The target is a cysteine methyltransferase from Sphingobacteriales, possibly just one domain of it: MPKESPNLAKDFYTIVYEIVEQIPFGRVTTYGAIANAIGSKKSSRLVGIAMNHSHEIAPNLPAHRVVNRSGILTGQHHFLGEKSMIKLLTDEGLTIENNHVQQFEHIFWDPLNEL

The starting binder is an antibody Fv, with each chain numbered sequentially: VH: DVQLQESGPSLVKPSQTLSLTCSVTGDSVTSGFWSWIRKFPGNRLEYMGYVSSDGGAYYNPSLKSRISITRDTSKNQYYLDLNSVTTEDTATYYCANGYLRYWGQGTLVTVSA VL: DIVLTQSPATLSVTPGNSVSLSCRASQSVLFILHWYQQKSHESPRLLIKYADTLESGIPSRFSGSGSGTDFTLSINSVETEDFGMYFCQQDFSELYTFGGGTKLEIK

Modelled complex:
């Protein structure tokens, strides 16, 4: 008997969030790196939409550890809690200047290569 | 616990600037992003744009040449300015938080000579 | 722009009966679709978020379903307090858009 097809959109969000849970303390990754680790059929834009909604869908997710390819905190205005994205990152020992993570190359975590 | 309240004139003449204030309590305009929405006669809702916690803004492309959304963190307020209004801008204007979960009561603004 | 088309425009129902309201998107919004109720002289009230998740404090007679481009709001056993306007809204794209609304009125 045919099985009910999985909800591919929710499966994509689940996979994105599972990868984000694995980002180590004090490290960051990018929307594109997550997209590449999932198999590159989805654009980094779809990962970004998933991250924008993570604050309501998965509120305990370390969403602050996901930045754009230049290390810029483009998602910071989606944070709803008492601590800003900047505060969450600086509490982990990172330095943020002009919404840009400093020494980005040293703290970048690539899920394709490091999971 | 988050409350939003619109204030400003109820009547604006054509070609003038419509200016509204949203006062926020229970949250800070330095956190998240903050929206303006309007409802036209006939119940059509239009998202106008937002101001973000870093002071940046996003505007509906249909309004981009006429709209400005700004904030004053010391007063915990944010603002809508819509330039060069016509009677087609007559609507009830709402402020809301970024994800549109908390809305103000709405204020009817009539644009009339 | 992602256009949301709601149907019917008006739905007349006798209290106690059940209804379904439709929202169709011009392109996929995945599940990033929300339903609001607006009664006369009130601001919109969120009912359902993310297609099928009931907002806290909303009666369980409200439910949502669908994904992609086709979405449904269902009201089991309509009560007199349910009459008013219903809007779908998407924030999948940067430009948030609303459906044209369905007026639910007493038959």
């Amino acid at each position: 008997m045919p099985k009910e097809s999985p909800n591919l959109a929710k499966d994509f969000y689940t996979i994105v969030y599972e990868i984000v849970e694995q980002i180590p303390f004090g490290r960051v990754t990018t929307y594109g790196a997550i997209a590449n680790a999932i198999g590159s059929k989805k654009s980094s834009r779809l990962v970004g939409i998933a991250m924008n909604h993570s604050h309501e869908i998965a509120p305990n997710l370390p969403a602050h550890r996901v930045v754009n390819r230049s290390g810029i905190l483009t998602g910071q205005h989606h944070f709803l809690g008492e601590k800003s994205m900047i505060k969450l990152l600086t509490d982990e020992g990172l330095t943020i200047e002009n919404n840009h993570v400093q020494q980005f190359e040293h703290i970048f975590w690539d899920p394709l290569n490091e999971l | 616990d988050v409350q939003l309240q619109e204030s400003g004139p109820s009547l604006v003449k054509p070609s003038q600037t419509l200016s509204l204030t949203c006062s926020v309590t229970g949250d800070s305009v330095t956190s998240g992003f903050w929206s303006w929405i309007r409802k036209f006669p006939g119940n059509r809702l239009e998202y106008m744009g937002y101001v973000s916690s870093d002071g940046g803004a996003y505007y509906n492309p249909s309004l981009k040449s006429r709209i400005s959304i700004t904030r004053d963190t010391s007063k915990n307020q944010y603002y809508l300015d819509l330039n060069s209004v016509t009677t087609e801008d007559t609507a009830t204007y709402y402020c809301a938080n970024g994800y549109l979960r908390y809305w103000g009561q709405g204020t009817l603004v009539t644009v009339s000579a | 722009d992602i256009v949301l088309t709601q149907s019917p425009a008006t739905l007349s129902v006798t209290p106690g009966n059940s209804v379904s309201l439709s929202c169709r998107a011009s392109q996929s919004v995945l599940f990033i679709l929300h339903w609001y109720q607006q009664k006369s002289h009130e601001s919109p009230r969120l009912l359902i978020k993310y297609a099928d998740t009931l907002e806290s404090g909303i009666p369980s007679r409200f439910s949502g379903s669908g994904s992609g481009t086709d979405f449904t709001l269902s009201i089991n056993s309509v009560e007199t307090e349910d009459f008013g306007m219903y809007f779908c809204q998407q924030d999948f794209s940067e430009l948030y858009t609303f459906g044209g609304g369905t007026k639910l009125e007493i038959k």

The light chain meets a largely helical face of the target, around Lys10, Tyr13, Leu46, Ile49, His53, Glu56 and Ile57. The heavy chain reaches Asn52, Glu56 and the stretch from Gln76 to Leu80. Every structure and binding outcome here is computed, not measured.

## Heavy-chain Ser53 to alanine

The first mutant has alanine in place of heavy-chain Ser53, a CDR-H2 residue that only grazes the target's His77. I'd call it neutral for predicted binding, so the starting design remains the incumbent. Alanine makes no lasting contact, and the lost hydroxyl probably contributes little.

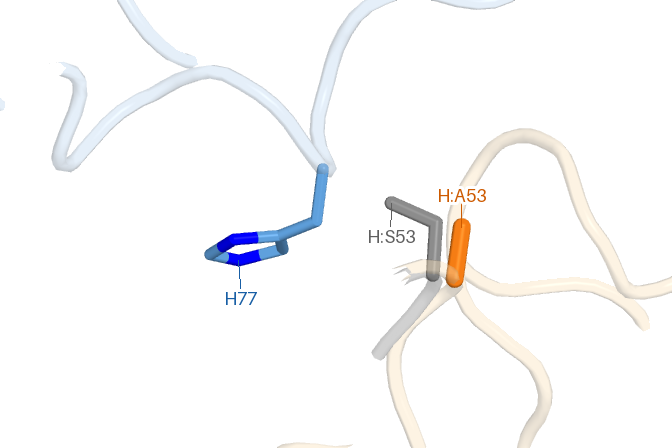
Alanine in place of heavy-chain Ser53 near His77, with the old side chain gray, the new one orange and target residues blue. Only one of the repeated predictions is pictured each time, with dashes for its possible hydrogen bonds; the text goes by what most predictions agree on, which may be fewer bonds.

## Light-chain Leu30 to aspartate

Aspartate goes in place of light-chain Leu30, which rests on the target's Ala9 from CDR-L1. For this variant the interface is predicted to bind better, and it becomes the incumbent. Aspartate keeps the Ala9 contact and adds a hydrogen bond to the target's Tyr13. A carboxylate is a good partner for a phenolic hydroxyl, which likely explains the gain.

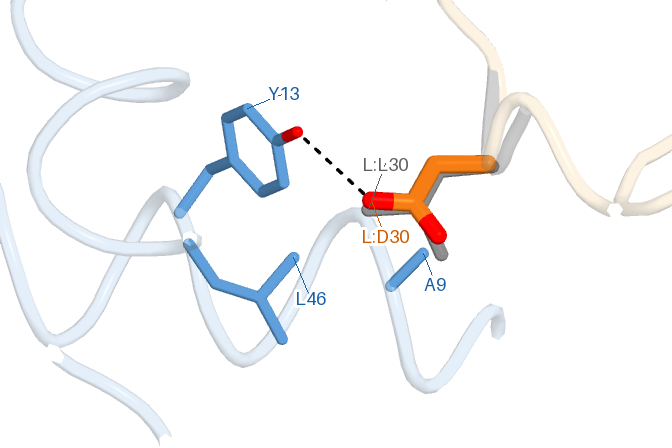
Aspartate in place of light-chain Leu30, with the target's Ala9, Tyr13 and Leu46.

## Light-chain Ile32 to tyrosine

Also in CDR-L1, we try tyrosine in place of light-chain Ile32, which lies against the target's Tyr13 and His53. This is expected to weaken binding greatly, and the incumbent stands. The mutant has no reliable docked structure, so I can only suspect that the ring is too large for the space.

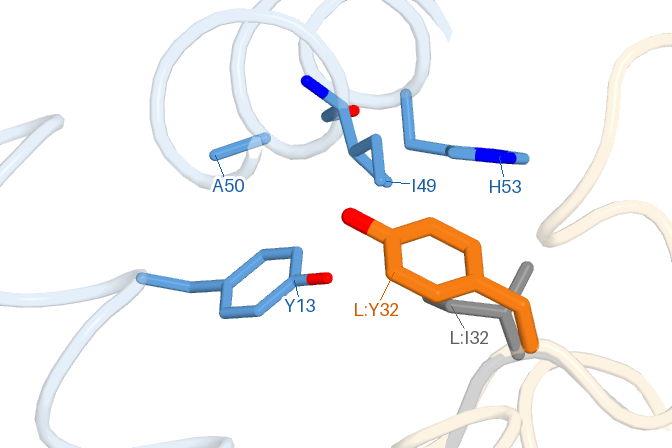
Tyrosine in place of light-chain Ile32, overlaid on the earlier pose with the target's Tyr13, Ile49 and His53.

## Light-chain Tyr50 to phenylalanine

Here phenylalanine goes in place of light-chain Tyr50 in CDR-L2. The tyrosine hydrogen-bonds to the target's His53 and nestles against His53, Glu56 and Ile57. Honestly, the prediction looks like a big step backward, and tyrosine stays. The modelled placement becomes uncertain. Since only a hydroxyl is removed, I infer that its hydrogen bonding helps anchor the interface.

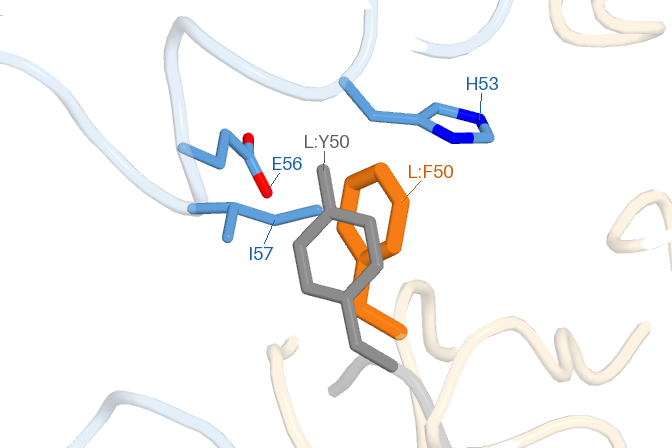
Phenylalanine in place of light-chain Tyr50, with the target's His53, Glu56 and Ile57.

## Light-chain Asp52 to tryptophan

This mutant carries tryptophan in place of light-chain Asp52, the CDR-L2 residue that forms a salt bridge with the target's Lys10. Checked in silico, it looks like a wash, so we keep aspartate. Tryptophan merely brushes Lys10. The bridge may be worth little, as is common when charge pairs compete with water.

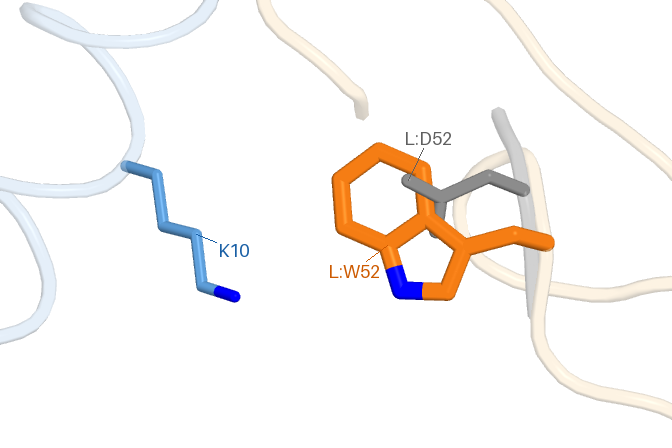
Tryptophan in place of light-chain Asp52, beside the target's Lys10.

## Heavy-chain Ser52 to arginine

In CDR-H2, arginine goes in place of heavy-chain Ser52, which sits against the target's His77. I'd call it a heavy loser for predicted binding, and it is dropped. There is no trustworthy pose to inspect, but a long, positively charged side chain may find no suitable partner beside that histidine.

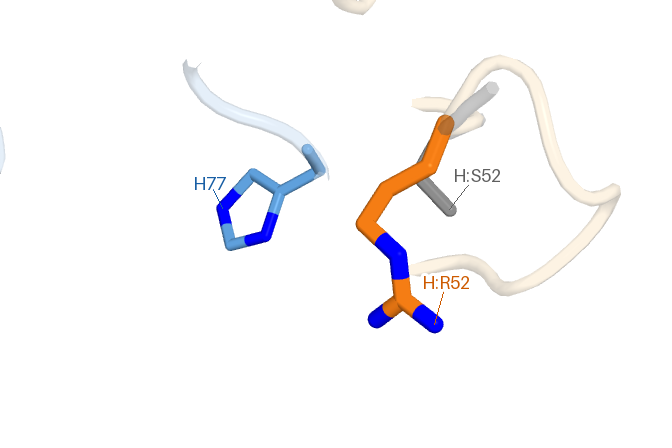
Arginine in place of heavy-chain Ser52, overlaid on the earlier pose with the target's His77.

## Heavy-chain Asp54 to tyrosine

Further along that loop, we put tyrosine in place of heavy-chain Asp54, which skims the target's Gln76 and Asn99. The modelled interface binds far worse, leaving the incumbent unchanged. The mutant cannot be placed with confidence, and such faint original contacts don't explain why. Aspartate might help shape the loop, or the ring might crowd the target.

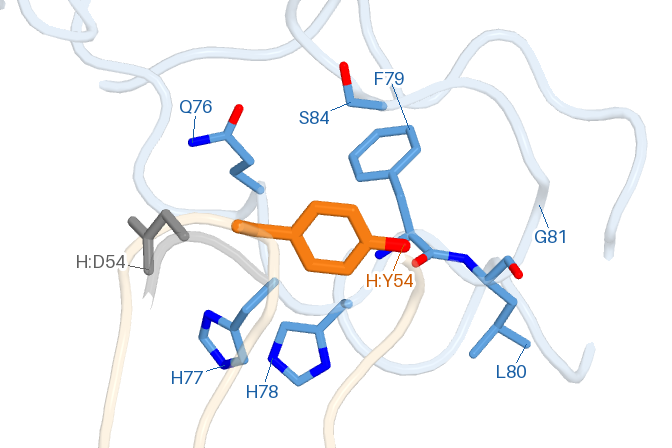
Tyrosine in place of heavy-chain Asp54, overlaid on the earlier pose with the target's Gln76 through Gly81 and Ser84.

## Heavy-chain Tyr99 to arginine

Now comes arginine in place of heavy-chain Tyr99 in CDR-H3. The tyrosine hydrogen-bonds to the target's Asn52 backbone and His78, and leans on Glu56 and Leu80. The edit is expected to improve binding, and we carry it forward. Arginine preserves the hydrogen bonds but gives up the packing, so contacts alone don't explain the gain. Its charge may suit nearby Glu56, though no salt bridge appears.

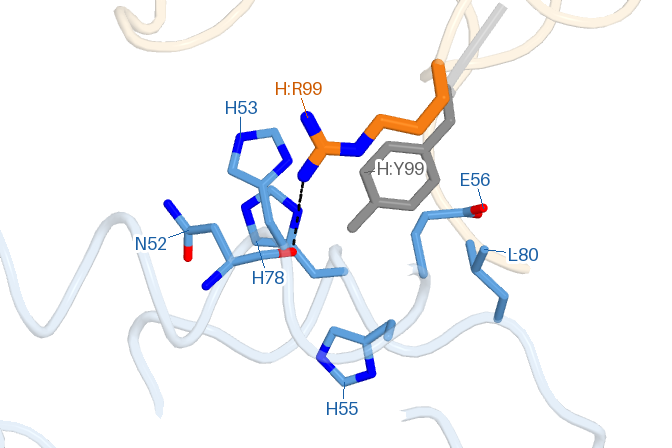
Arginine in place of heavy-chain Tyr99, with the target's Asn52, Glu56, His78 and Leu80.

## Light-chain Phe92 to leucine

The edit here is leucine in place of light-chain Phe92, which covers the target's Leu46 and Ile49 from CDR-L3. Honestly, the modelled mutant looks like a step backward, so phenylalanine stays. Leucine holds Ile49 but loses Leu46, and light-chain Asp30 stops packing on the target's Tyr13. The broader ring probably spans this hydrophobic patch better.

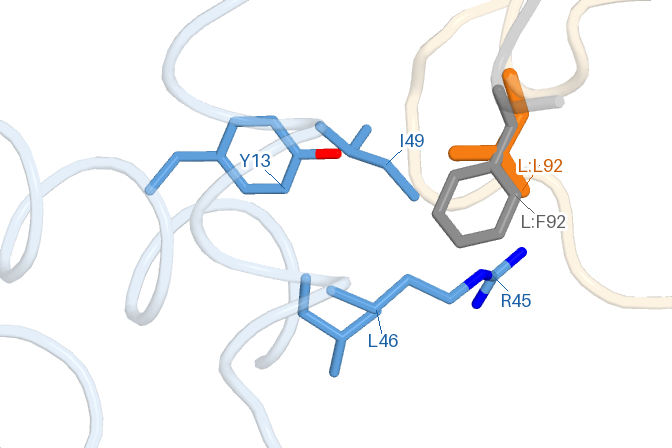
Leucine in place of light-chain Phe92, with the target's Arg45, Leu46, Ile49 and Tyr13.

## Light-chain Phe31 to tryptophan

We put tryptophan in place of light-chain Phe31, a CDR-L1 residue seated among the target's Ala9, Lys10, Tyr13 and Ile57. In silico this looks like a downgrade, and the incumbent holds. Tryptophan loses Ala9 and keeps the rest, suggesting that the larger ring has to shift and fits less snugly.

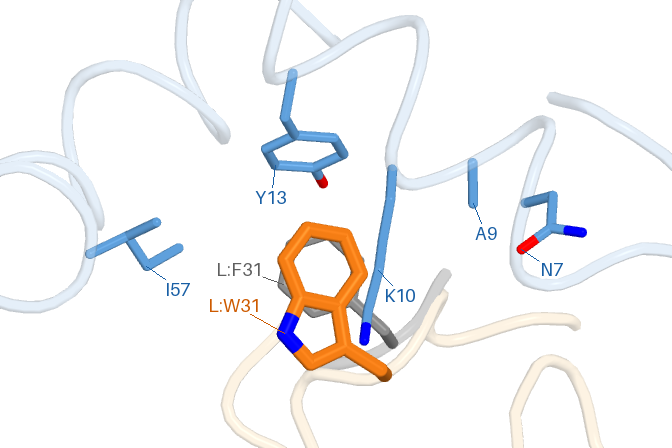
Tryptophan in place of light-chain Phe31, among the target's Ala9, Lys10, Tyr13 and Ile57.

## Light-chain Lys49 to arginine

In the framework, arginine goes in place of light-chain Lys49, which only just reaches the target's Glu56. I'd call it neutral for predicted binding, and it isn't adopted. Arginine does settle against Glu56 and form a salt bridge. Perhaps the cost of stripping water from the charges cancels the benefit.

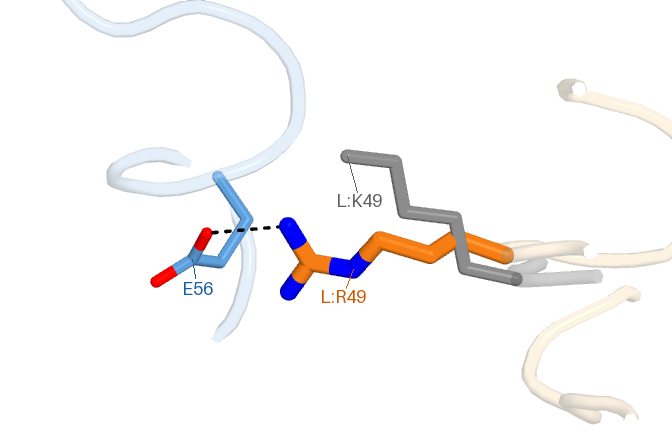
Arginine in place of light-chain Lys49, beside the target's Glu56.

## Light-chain Ile32 to valine

This mutant has valine in place of light-chain Ile32, the residue touching the target's Tyr13 and His53. Its interface is predicted to bind worse, so isoleucine remains. Valine keeps His53 but no longer reaches Tyr13, and light-chain Asp30 also loses its packing there. Being a carbon smaller, valine likely leaves a gap.

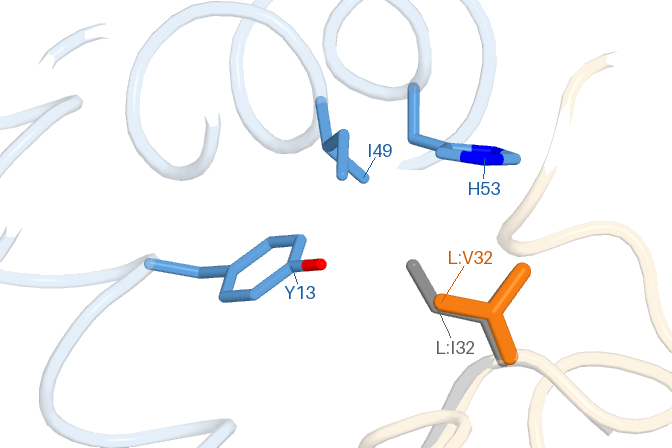
Valine in place of light-chain Ile32, with the target's Tyr13, Ile49 and His53.

## Light-chain Ile32 to asparagine

Against the same Tyr13 and His53, we try asparagine in place of light-chain Ile32. It is expected to weaken binding severely and is set aside. No dependable pose emerges. Asparagine is roughly similar in size but polar, so, taken with tyrosine and valine, it suggests that this spot needs both isoleucine's shape and its hydrophobicity.

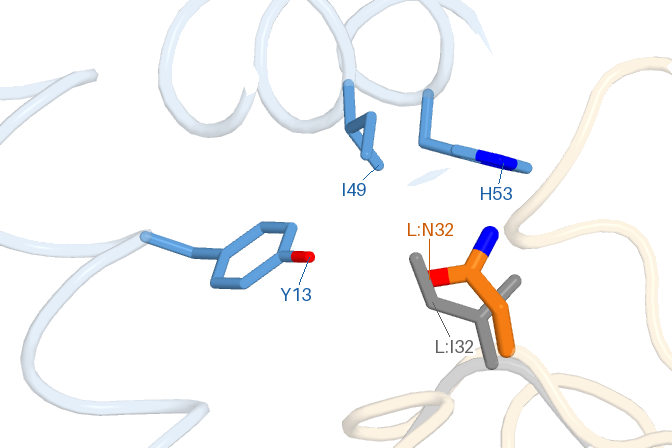
Asparagine in place of light-chain Ile32, overlaid on the earlier pose with the target's Tyr13, Ile49 and His53.

## Heavy-chain Ser52 to tyrosine

Back in CDR-H2, tyrosine goes in place of heavy-chain Ser52, next to the target's His77. Honestly, the prediction looks like an improvement, and this is the new incumbent. Tyrosine lies against Gln76 and His77 and hydrogen-bonds to the Gln76 backbone. Heavy-chain Phe33 trades the target's His77 for Leu80, while the hydrogen bond to the target's His78 passes from heavy-chain Arg99 to light-chain Glu94. Evidently bulk can fit here, so arginine's trouble was probably charge or shape.

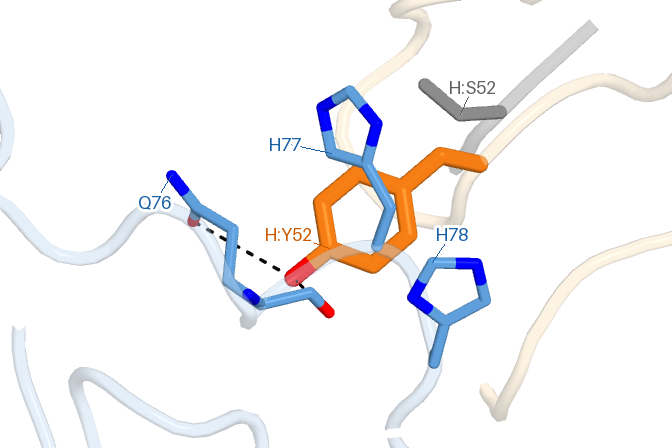
Tyrosine in place of heavy-chain Ser52, with the target's Gln76, His77 and His78.

## Heavy-chain Gly32 to isoleucine

In CDR-H1, we put isoleucine in place of heavy-chain Gly32, which lightly touches the target's Phe79, Leu80 and Gly81. Checked in silico, it looks like a downgrade, so glycine stays. Isoleucine presses against His78, Phe79 and Leu80, and heavy-chain Arg99 gains a hydrogen bond to the target's Asn52. However, heavy-chain Phe33 loses Leu80, and light-chain Glu94 loses its bond to His78. The added bulk seems to displace more useful contacts.

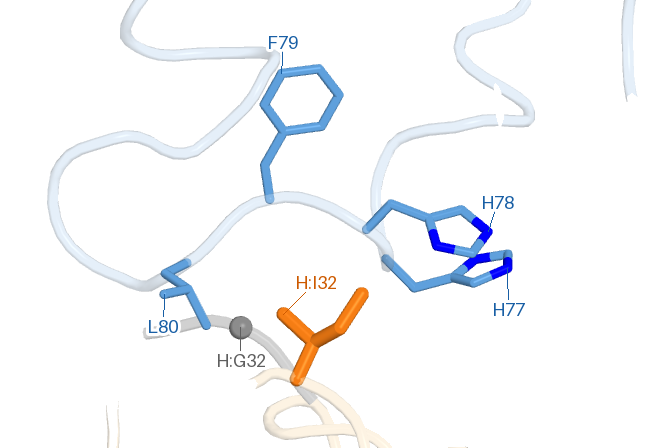
Isoleucine in place of heavy-chain Gly32, with the target's His77, His78, Phe79 and Leu80.

## What this target wants

The best design combines light-chain Asp30 with heavy-chain Arg99 and Tyr52. It is predicted to bind far better than the start, with a confidently modelled interface.

Its sequence is: VH: DVQLQESGPSLVKPSQTLSLTCSVTGDSVTSGFWSWIRKFPGNRLEYMGYVYSDGGAYYNPSLKSRISITRDTSKNQYYLDLNSVTTEDTATYYCANGRLRYWGQGTLVTVSA VL: DIVLTQSPATLSVTPGNSVSLSCRASQSVDFILHWYQQKSHESPRLLIKYADTLESGIPSRFSGSGSGTDFTLSINSVETEDFGMYFCQQDFSELYTFGGGTKLEIK

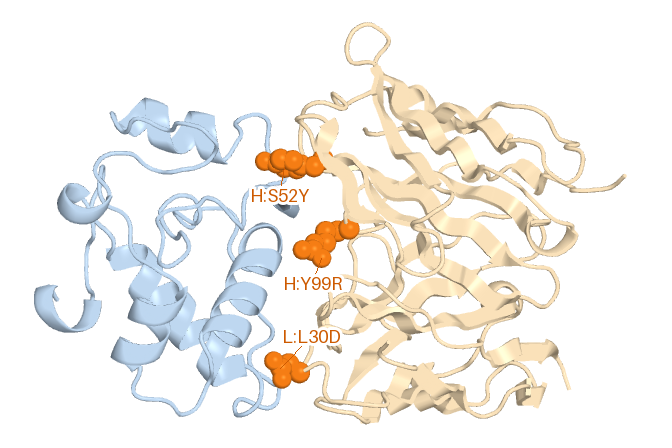
The final complex, with the target pale blue, the binder pale orange and the changed side chains as orange spheres.

On the light chain, the predictions favor a close hydrophobic fit: Phe31 against the target's Ala9, Lys10, Tyr13 and Ile57, Ile32 against Tyr13 and His53, and Phe92 over Leu46 and Ile49. They also favor well-placed polar groups, namely light-chain Asp30 bonding to the target's Tyr13 and the hydroxyl of light-chain Tyr50 bonding to His53. On the heavy chain, they favor Tyr52 against the target's Gln76 and His77, and Arg99 reaching the Asn52 backbone.

They argue against resizing those hydrophobic side chains, making light-chain 32 polar or removing the light-chain Tyr50 hydroxyl. On the heavy chain, they disfavor arginine at 52, tyrosine at 54 and isoleucine at 32. Salt bridges from light-chain 49 and 52 make little predicted difference, so an extra contact is not by itself a sign of a better design.